Editing a minibinder against an antibiotic biosynthesis monooxygenase

The target is an antibiotic biosynthesis monooxygenase from Actinomycetes.

Target sequence: MTEVSTVAVIIAKPGSSAEVERALRDLVEASHAEPGCLHYSLHRGLPDPNLFFTVEKWGSQGDLDAHLGSSHVAAALTAAGTLLAAPPNIMPAEPLTVGDPDKGVF

Starting binder sequence: SFEDVEVMAKLMVEMFEQLGETMSPQRKAFYALMILIVFADNEEIKKIALKELRKAVKKGGDKVKNIIRNVIEHLKDVNPELAKELEEVLQ

Computed backbone of the complex, before any changes:
Amino acid sequence: MTEVSTVAVIIAKPGSSAEVERALRDLVEASHAEPGCLHYSLHRGLPDPNLFFTVEKWGSQGDLDAHLGSSHVAAALTAAGTLLAAPPNIMPAEPLTVGDPDKGVF
Amino acid sequence: SFEDVEVMAKLMVEMFEQLGETMSPQRKAFYALMILIVFADNEEIKKIALKELRKAVKKGGDKVKNIIRNVIEHLKDVNPELAKELEEVLQ
Repeated sequence: MTEVSTVAVIIAKPGSSAEVERALRDLVEASHAEPGCLHYSLHRGLPDPNLFFTVEKWGSQGDLDAHLGSSHVAAALTAAGTLLAAPPNIMPAEPLTVGDPDKGVF
Repeated sequence: SFEDVEVMAKLMVEMFEQLGETMSPQRKAFYALMILIVFADNEEIKKIALKELRKAVKKGGDKVKNIIRNVIEHLKDVNPELAKELEEVLQ
């Protein structure tokens, strides 16, 4: 019913960014197949190549919960988890609509 | 260092207390599993996360247990000791 946006910040240990990126790319591809996934994009930090973040949108809080409990999220966490400097920071949020819809809504 | 671990453990206890009142047991379980996997070599932090995971199981039942089973299945080849600890949470 109410859409949920999410930003997740993922920081790889030094020397692990390529393997972490591989796991995150696999996660993105699997997440796009979820019916509740409205958007899921992956970003790498320009000043810090060990920093990644995702920008996500889900059809509901229940859809986000289904994503977090999925086998593909478990696979990404177990494949990359010990390569991370800290637990991912996952920030669910309410999308706020403002301005030009072509630029202010994703 | 020992001071860094103690500070981290305190912050994690506070985080879980704050999350437990406003977050679904599935999300709480996911955060606990993230911590267990990322801090797999830290026994003090693991004990805190395992305790919180057990609380999430009590509240969320089968939905939380299924999340844990998915993690165990992927974890067996990577960290079999942690997989065994998670199996005990399911009992």

Every structure and binding outcome described here is computed rather than measured.

After the binder edits Ile37 to Val and Ile67 to Ala, the predicted affinity for the target is higher. Val37, in the binder's second helix, still rests on target Leu77 and Gly81, and Ala67, in the fourth, still meets target Gly69. Glycines expose the helix backbone, so smaller side chains may allow a closer approach, though unchanged contacts cannot confirm this. Both edits are kept.

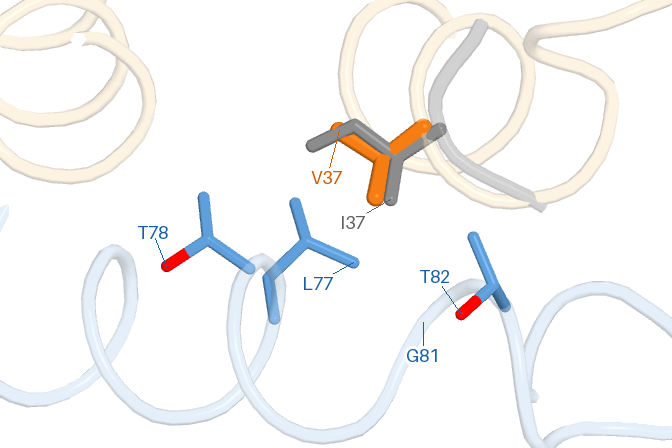
Ile37 to Val near target Leu77, Thr78, Gly81 and Thr82, with the old side chain gray, the new one orange and target residues blue. Each close-up shows one of several predicted models, with close polar atoms joined by dashes; some don't hold up in repeat predictions, and the text doesn't count them.

The mutant with Gln26 to Ser, Phe30 to Val, Ile35 to Val and Leu75 to Ile shows poorer predicted binding. Binder Phe30 spans target Leu68, Val73 and Ile90, whereas valine reaches only Leu68, and binder Ser26 hardly reaches target Asp65. Leaving that hydrophobic patch underfilled is a plausible cause, though no edit is isolated. All are dropped.

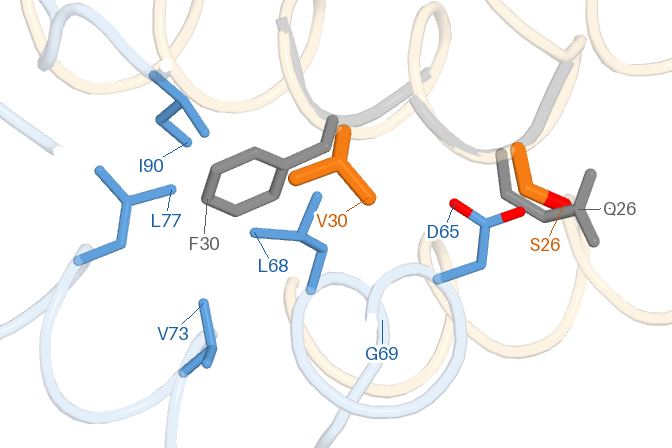
Phe30 to Val and Gln26 to Ser near target Asp65, Leu68, Val73 and Ile90.

With Arg27 to Glu, Met34 to Ser, Val38 to Tyr and Pro80 to Glu, predicted binding surpasses that of the best design so far. Binder residue 27 trades a salt bridge with target Asp65 for a hydrogen bond to Gln61, despite the like charge now nearby. Binder Tyr38 hydrogen-bonds to the backbone of target Ala85. Binder Ser34 gives up methionine's packing on target Leu77 and Ile90, and binder residue 80 makes no lasting contact. These mixed changes do not clearly explain the gain. All four edits carry forward.

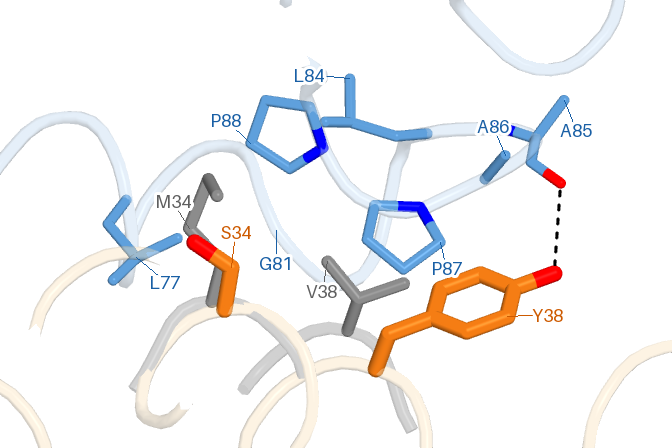
Val38 to Tyr and Met34 to Ser near target Leu77, Ala85, Pro87 and Pro88.

For Glu27 to Arg with Tyr38 to Val, the computed result is near parity with the best design so far. Both binder positions revert, losing the hydrogen bonds to target Gln61 and Ala85, and the salt bridge does not return. This suggests that the previous gain owes more to binder Ser34 or Glu80. Glu27 and Tyr38 stay.

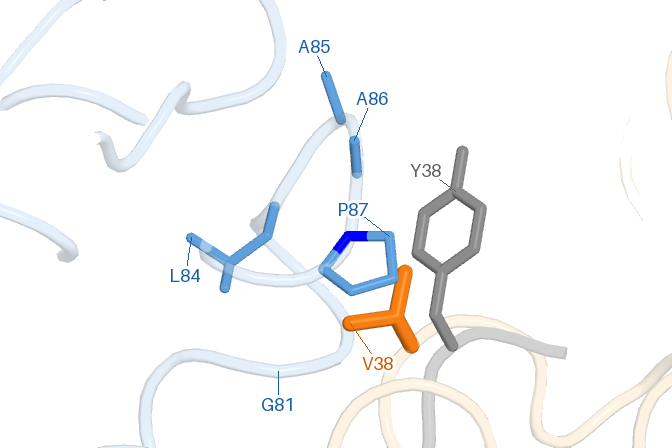
Tyr38 to Val near target Gly81, Leu84, Ala85, Ala86 and Pro87.

After Met23 to Ala and Tyr38 to Leu, the predicted affinity is higher. Binder Leu38 gives up the backbone hydrogen bond but adds target Thr82 to its packing on Ala86 and Pro87, and binder Ile35 now meets Pro87 too. Leucine may fit this largely nonpolar loop well, although binder Ala23, without steady target contact, could help indirectly. This mutant becomes the best design so far.

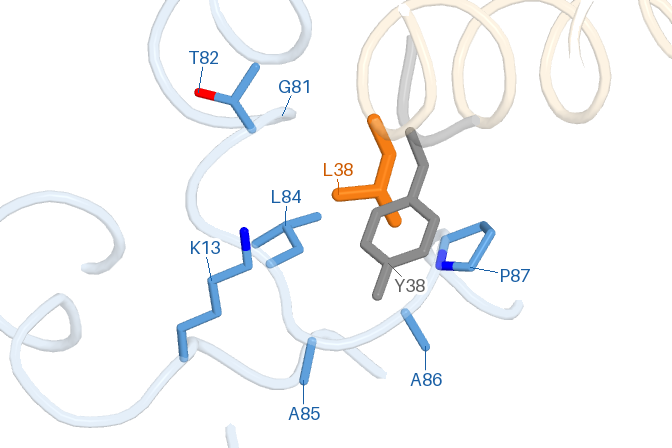
Tyr38 to Leu near target Thr82, Ala85, Ala86 and Pro87.

The mutant with Gln26 to Phe, Glu27 to His, Asn70 to Glu and His74 to Tyr shows essentially unchanged predicted binding. Binder His27 hydrogen-bonds to the backbone of target Ile90, while binder Tyr31 loses its bonds to that strand. Binder Glu70 and Tyr74 bond to target Ser71, but the bonds to the helix backbone disappear. Gains and losses may cancel, and nothing is kept.

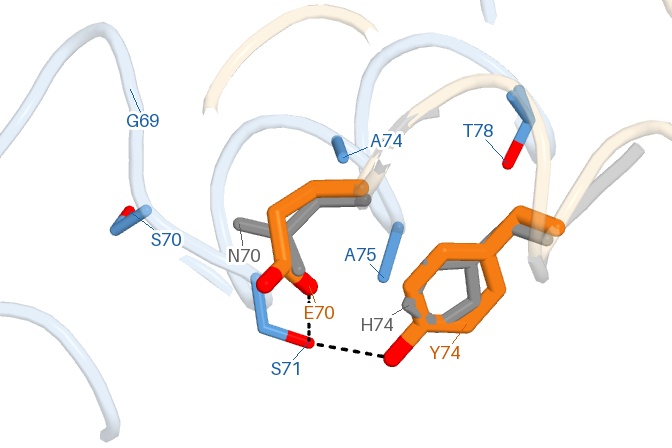
His74 to Tyr and Asn70 to Glu near target Gly69, Ser71, Ala74 and Thr78.

With Ala67 to Arg and Val71 to Ile, predicted binding falls far behind that of the best design so far. Binder Arg67 bonds to the backbone of target Leu68, and binder Ile71 extends from target Ala74 to Leu77 and Thr78. However, binder His74 loses its hydrogen bonds to target Ser71, and binder Leu38 leaves target Thr82. The new side chains may shift the helices out of their fit. Both are discarded.

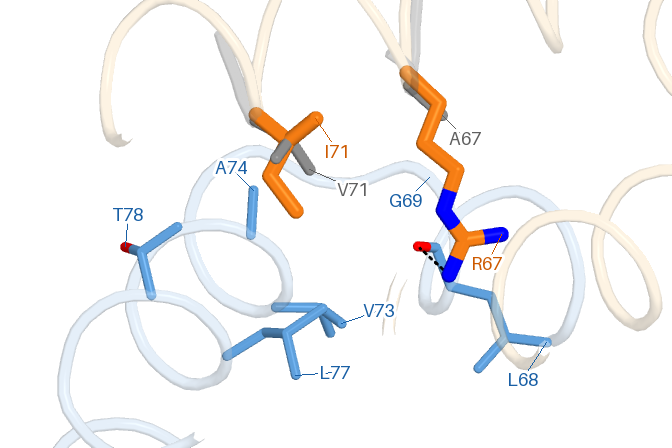
Val71 to Ile and Ala67 to Arg near target Leu68, Gly69, Ala74, Leu77 and Thr78.

For Leu33 to Phe with His74 to Arg, predicted binding is about level with the best design so far. Binder Phe33 packs on target Leu77, which leucine only grazes. Binder Arg74 loses the hydrogen bonds to target Ser71 but still covers Ala74, Ala75 and Thr78, so those bonds appear dispensable, at least alongside the added packing. Neither edit is adopted.

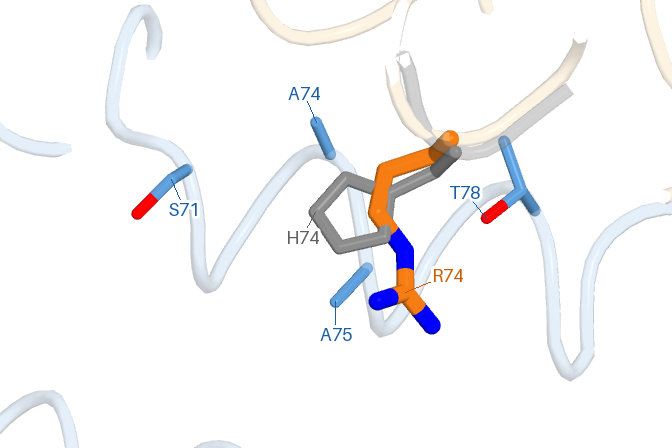
His74 to Arg near target Ser71, Ala74, Ala75 and Thr78.

After Leu38 to Phe, Ala67 to Ser, His74 to Asn and Leu75 to Lys, the predicted affinity is far lower. Binder Phe38 spreads across target Ala80, Gly81 and Leu84, while binder Val37 loses its packing. In the fourth helix, Ser67 scarcely meets target Gly69, Asn74 lets go of target Ser71 and Ala74, and Lys75 leaves target Thr78. Polar replacements probably suit this mostly nonpolar face poorly, though the ring may share the blame. The mutant is set aside.

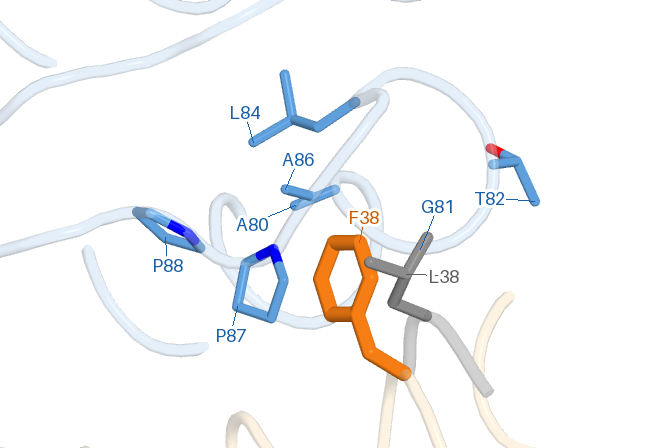
Leu38 to Phe near target Ala80, Gly81, Thr82, Leu84 and Pro87.

The mutant with Val37 to Leu and Val71 to Leu shows about the same predicted binding. Binder Leu37 keeps target Leu77 but loses Gly81, and binder Leu71 meets target Ala74 just as valine does. The extra carbon seems to buy nothing, and the valines stay.

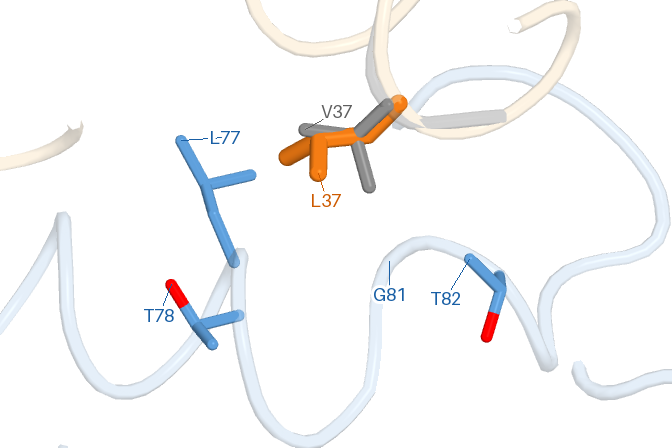
Val37 to Leu near target Leu77, Thr78, Gly81 and Thr82.

With Gln26 to Leu and Phe30 to Tyr, predicted binding resembles that of the best design so far. Binder Leu26 still lies against target Asp65, and binder Tyr30 covers target Leu68, Val73, Pro88 and Ile90, as phenylalanine does. Either ring apparently fills this patch. The edits are not retained.

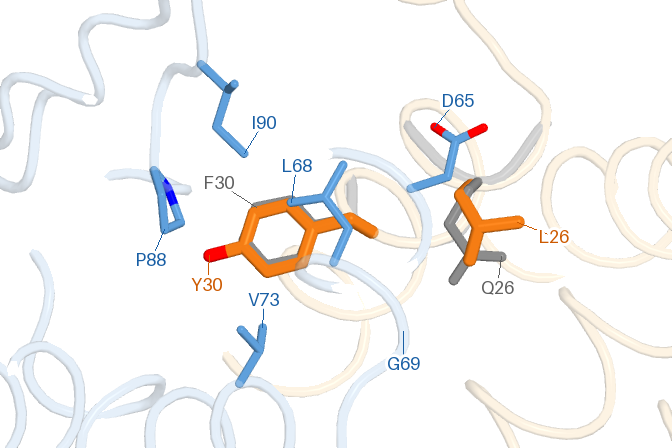
Phe30 to Tyr and Gln26 to Leu near target Asp65, Leu68, Val73, Pro88 and Ile90.

For Leu38 to Arg with Ala67 to Met, the modelled outcome is a rough tie with the best design so far. Binder Arg38 exchanges packing on target Ala86 and Pro87 for a bond to the Leu84 backbone, close to the like charge of target Lys13. Binder Met67 reaches target Leu68 as well as Gly69, so length alone seems tolerable there. Neither edit carries forward.

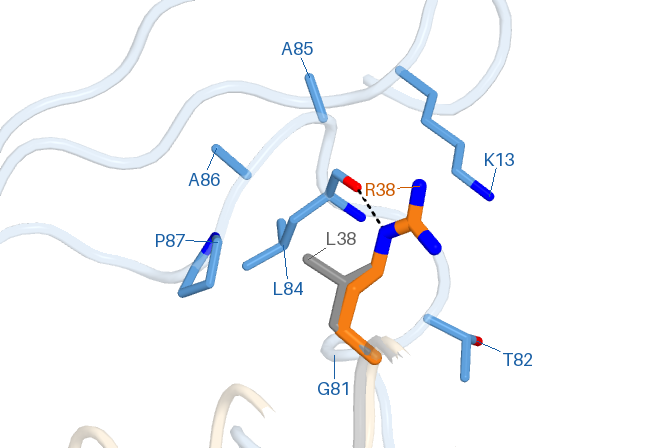
Leu38 to Arg near target Lys13, Thr82, Leu84, Ala86 and Pro87.

After Ser24 to Phe, Phe30 to Tyr, Asn70 to Gln and Leu75 to Phe, the predicted affinity is far lower. The binder cannot be placed reliably, so no new contacts explain the loss. Binder Tyr30 is tolerated in an earlier mutant, which points toward the other edits. Phenylalanine, for instance, cannot reproduce the side-chain hydrogen bonding available to binder Ser24, which bonds to target Asp65. All are dropped.

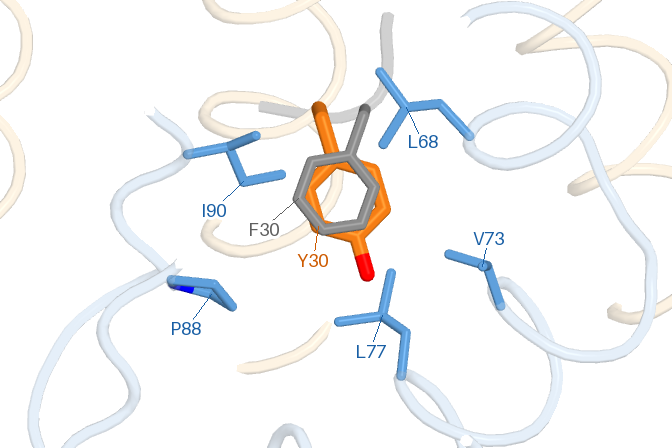
Phe30 to Tyr near target Leu68, Val73, Leu77, Pro88 and Ile90.

The mutant with Glu27 to Asp and Tyr31 to Ser shows much poorer predicted binding. Binder Asp27 no longer bonds to target Gln61, and binder Ser31 loses tyrosine's hydrogen bonds to target Asn89 and Ile90 along with its packing on Ile90. An earlier mutant loses these same bonds without penalty, so the missing bulk may matter more. Neither edit is kept.

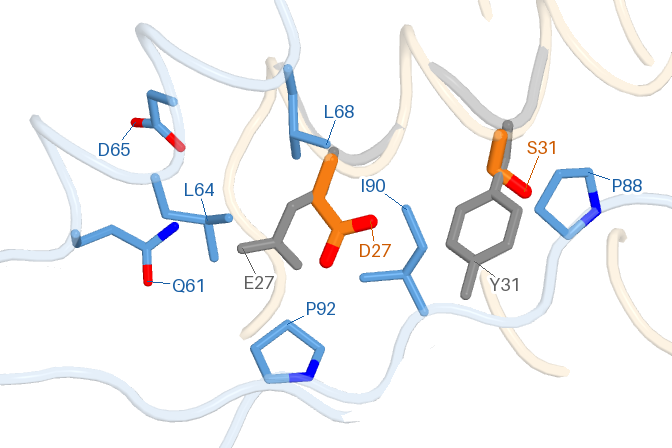
Glu27 to Asp and Tyr31 to Ser near target Gln61, Asp65, Leu68 and Ile90.

With Leu33 to Trp, Leu38 to Gln, Ala67 to Ile and Leu75 to Phe, predicted binding trails the best design so far by a wide margin. Binder Trp33 gains packing on target Val73, Ala74 and Leu77, and binder Gln38 bonds to the target Leu84 backbone. Binder Ile67 and Phe75 keep their partners, but binder Asn70, Val71 and His74 lose contacts around target Ser71 and Ala74. The added bulk may push the fourth helix away. The mutant is discarded.

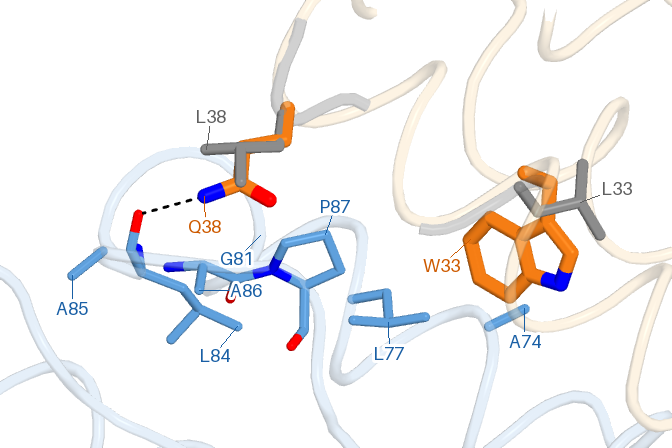
Leu38 to Gln and Leu33 to Trp near target Ala74, Leu77, Leu84 and Pro87.

For Leu33 to Phe with Val71 to Leu, the predicted result is near parity with the best design so far. Binder Phe33 only brushes target Leu77 here, and binder Leu71 keeps target Ala74. Both again appear tolerated without benefit, and neither is adopted.

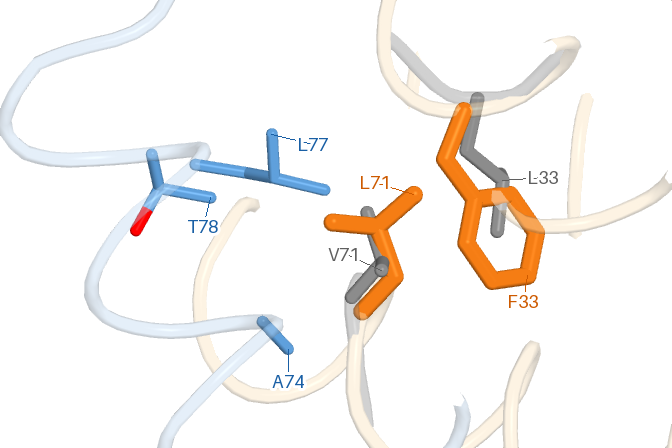
Val71 to Leu and Leu33 to Phe near target Ala74, Leu77 and Thr78.

After Ser34 to Trp and Ala67 to Gln, the predicted affinity is lower. Where serine makes only glancing contact, binder Trp34 packs on target Ala76, Leu77, Gly81, Leu84 and Pro88. Binder Gln67 bonds to the target Leu68 backbone, while binder Glu27 moves from target Gln61 and Leu68 toward Ile90 and Pro92. The new contacts may come at the price of a shifted helix. Both edits are dropped.

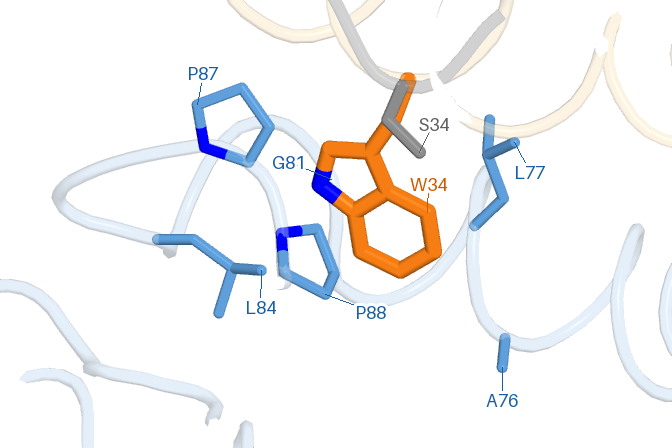
Ser34 to Trp near target Ala76, Leu77, Gly81, Leu84 and Pro88.

The best design overall carries Met23 to Ala, Arg27 to Glu, Met34 to Ser, Ile37 to Val, Val38 to Leu, Ile67 to Ala and Pro80 to Glu. It is predicted to bind far better than the starting binder, with a confidently modelled interface.

Final binder sequence: SFEDVEVMAKLMVEMFEQLGETASPQEKAFYALSILVLFADNEEIKKIALKELRKAVKKGGDKVKNAIRNVIEHLKDVNEELAKELEEVLQ

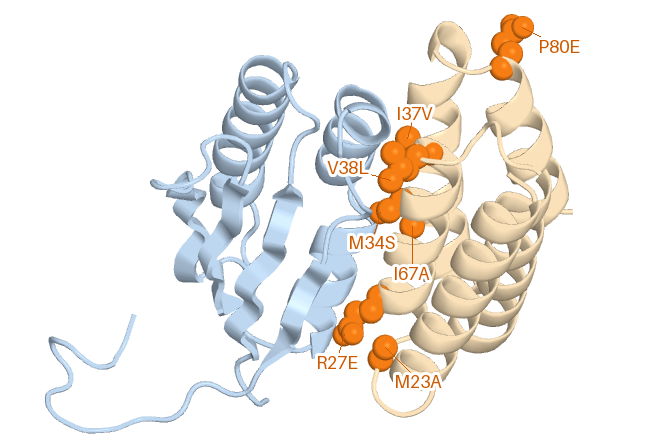
The final complex, with the target pale blue, the binder pale orange and side chains that differ from the start as orange spheres.

The predictions favor two binder helices fitted closely to a largely nonpolar surface, though grouped edits leave each preference an inference. In the second helix, they favor an aromatic ring at 30 over target Leu68, Val73, Pro88 and Ile90, and tyrosine at 31 against the target strand. A small residue at 34, valine or leucine at 37 and leucine at 38 suit the stretch from target Leu77 to Pro87. Binder Ser24 and Glu27 supply hydrogen bonds to target Asp65 and Gln61, though position 27 accepts arginine or histidine too.

In the fourth helix, the predictions favor alanine at 67 against target Gly69, valine or leucine at 71 on target Ala74, and leucine at 75 on target Thr78. Binder Asn70 bonds to the target Gly69 backbone, and position 74 seems to need histidine or another side chain large enough to cover target Ala74, Ala75 and Thr78. The changes to avoid are those seen in mutants predicted to bind worse: shrinking binder residues 30 or 31, tryptophan at 33 or 34, polar residues at 67, and lysine or phenylalanine at 75. Added contacts often fail to help when they disturb the fit elsewhere.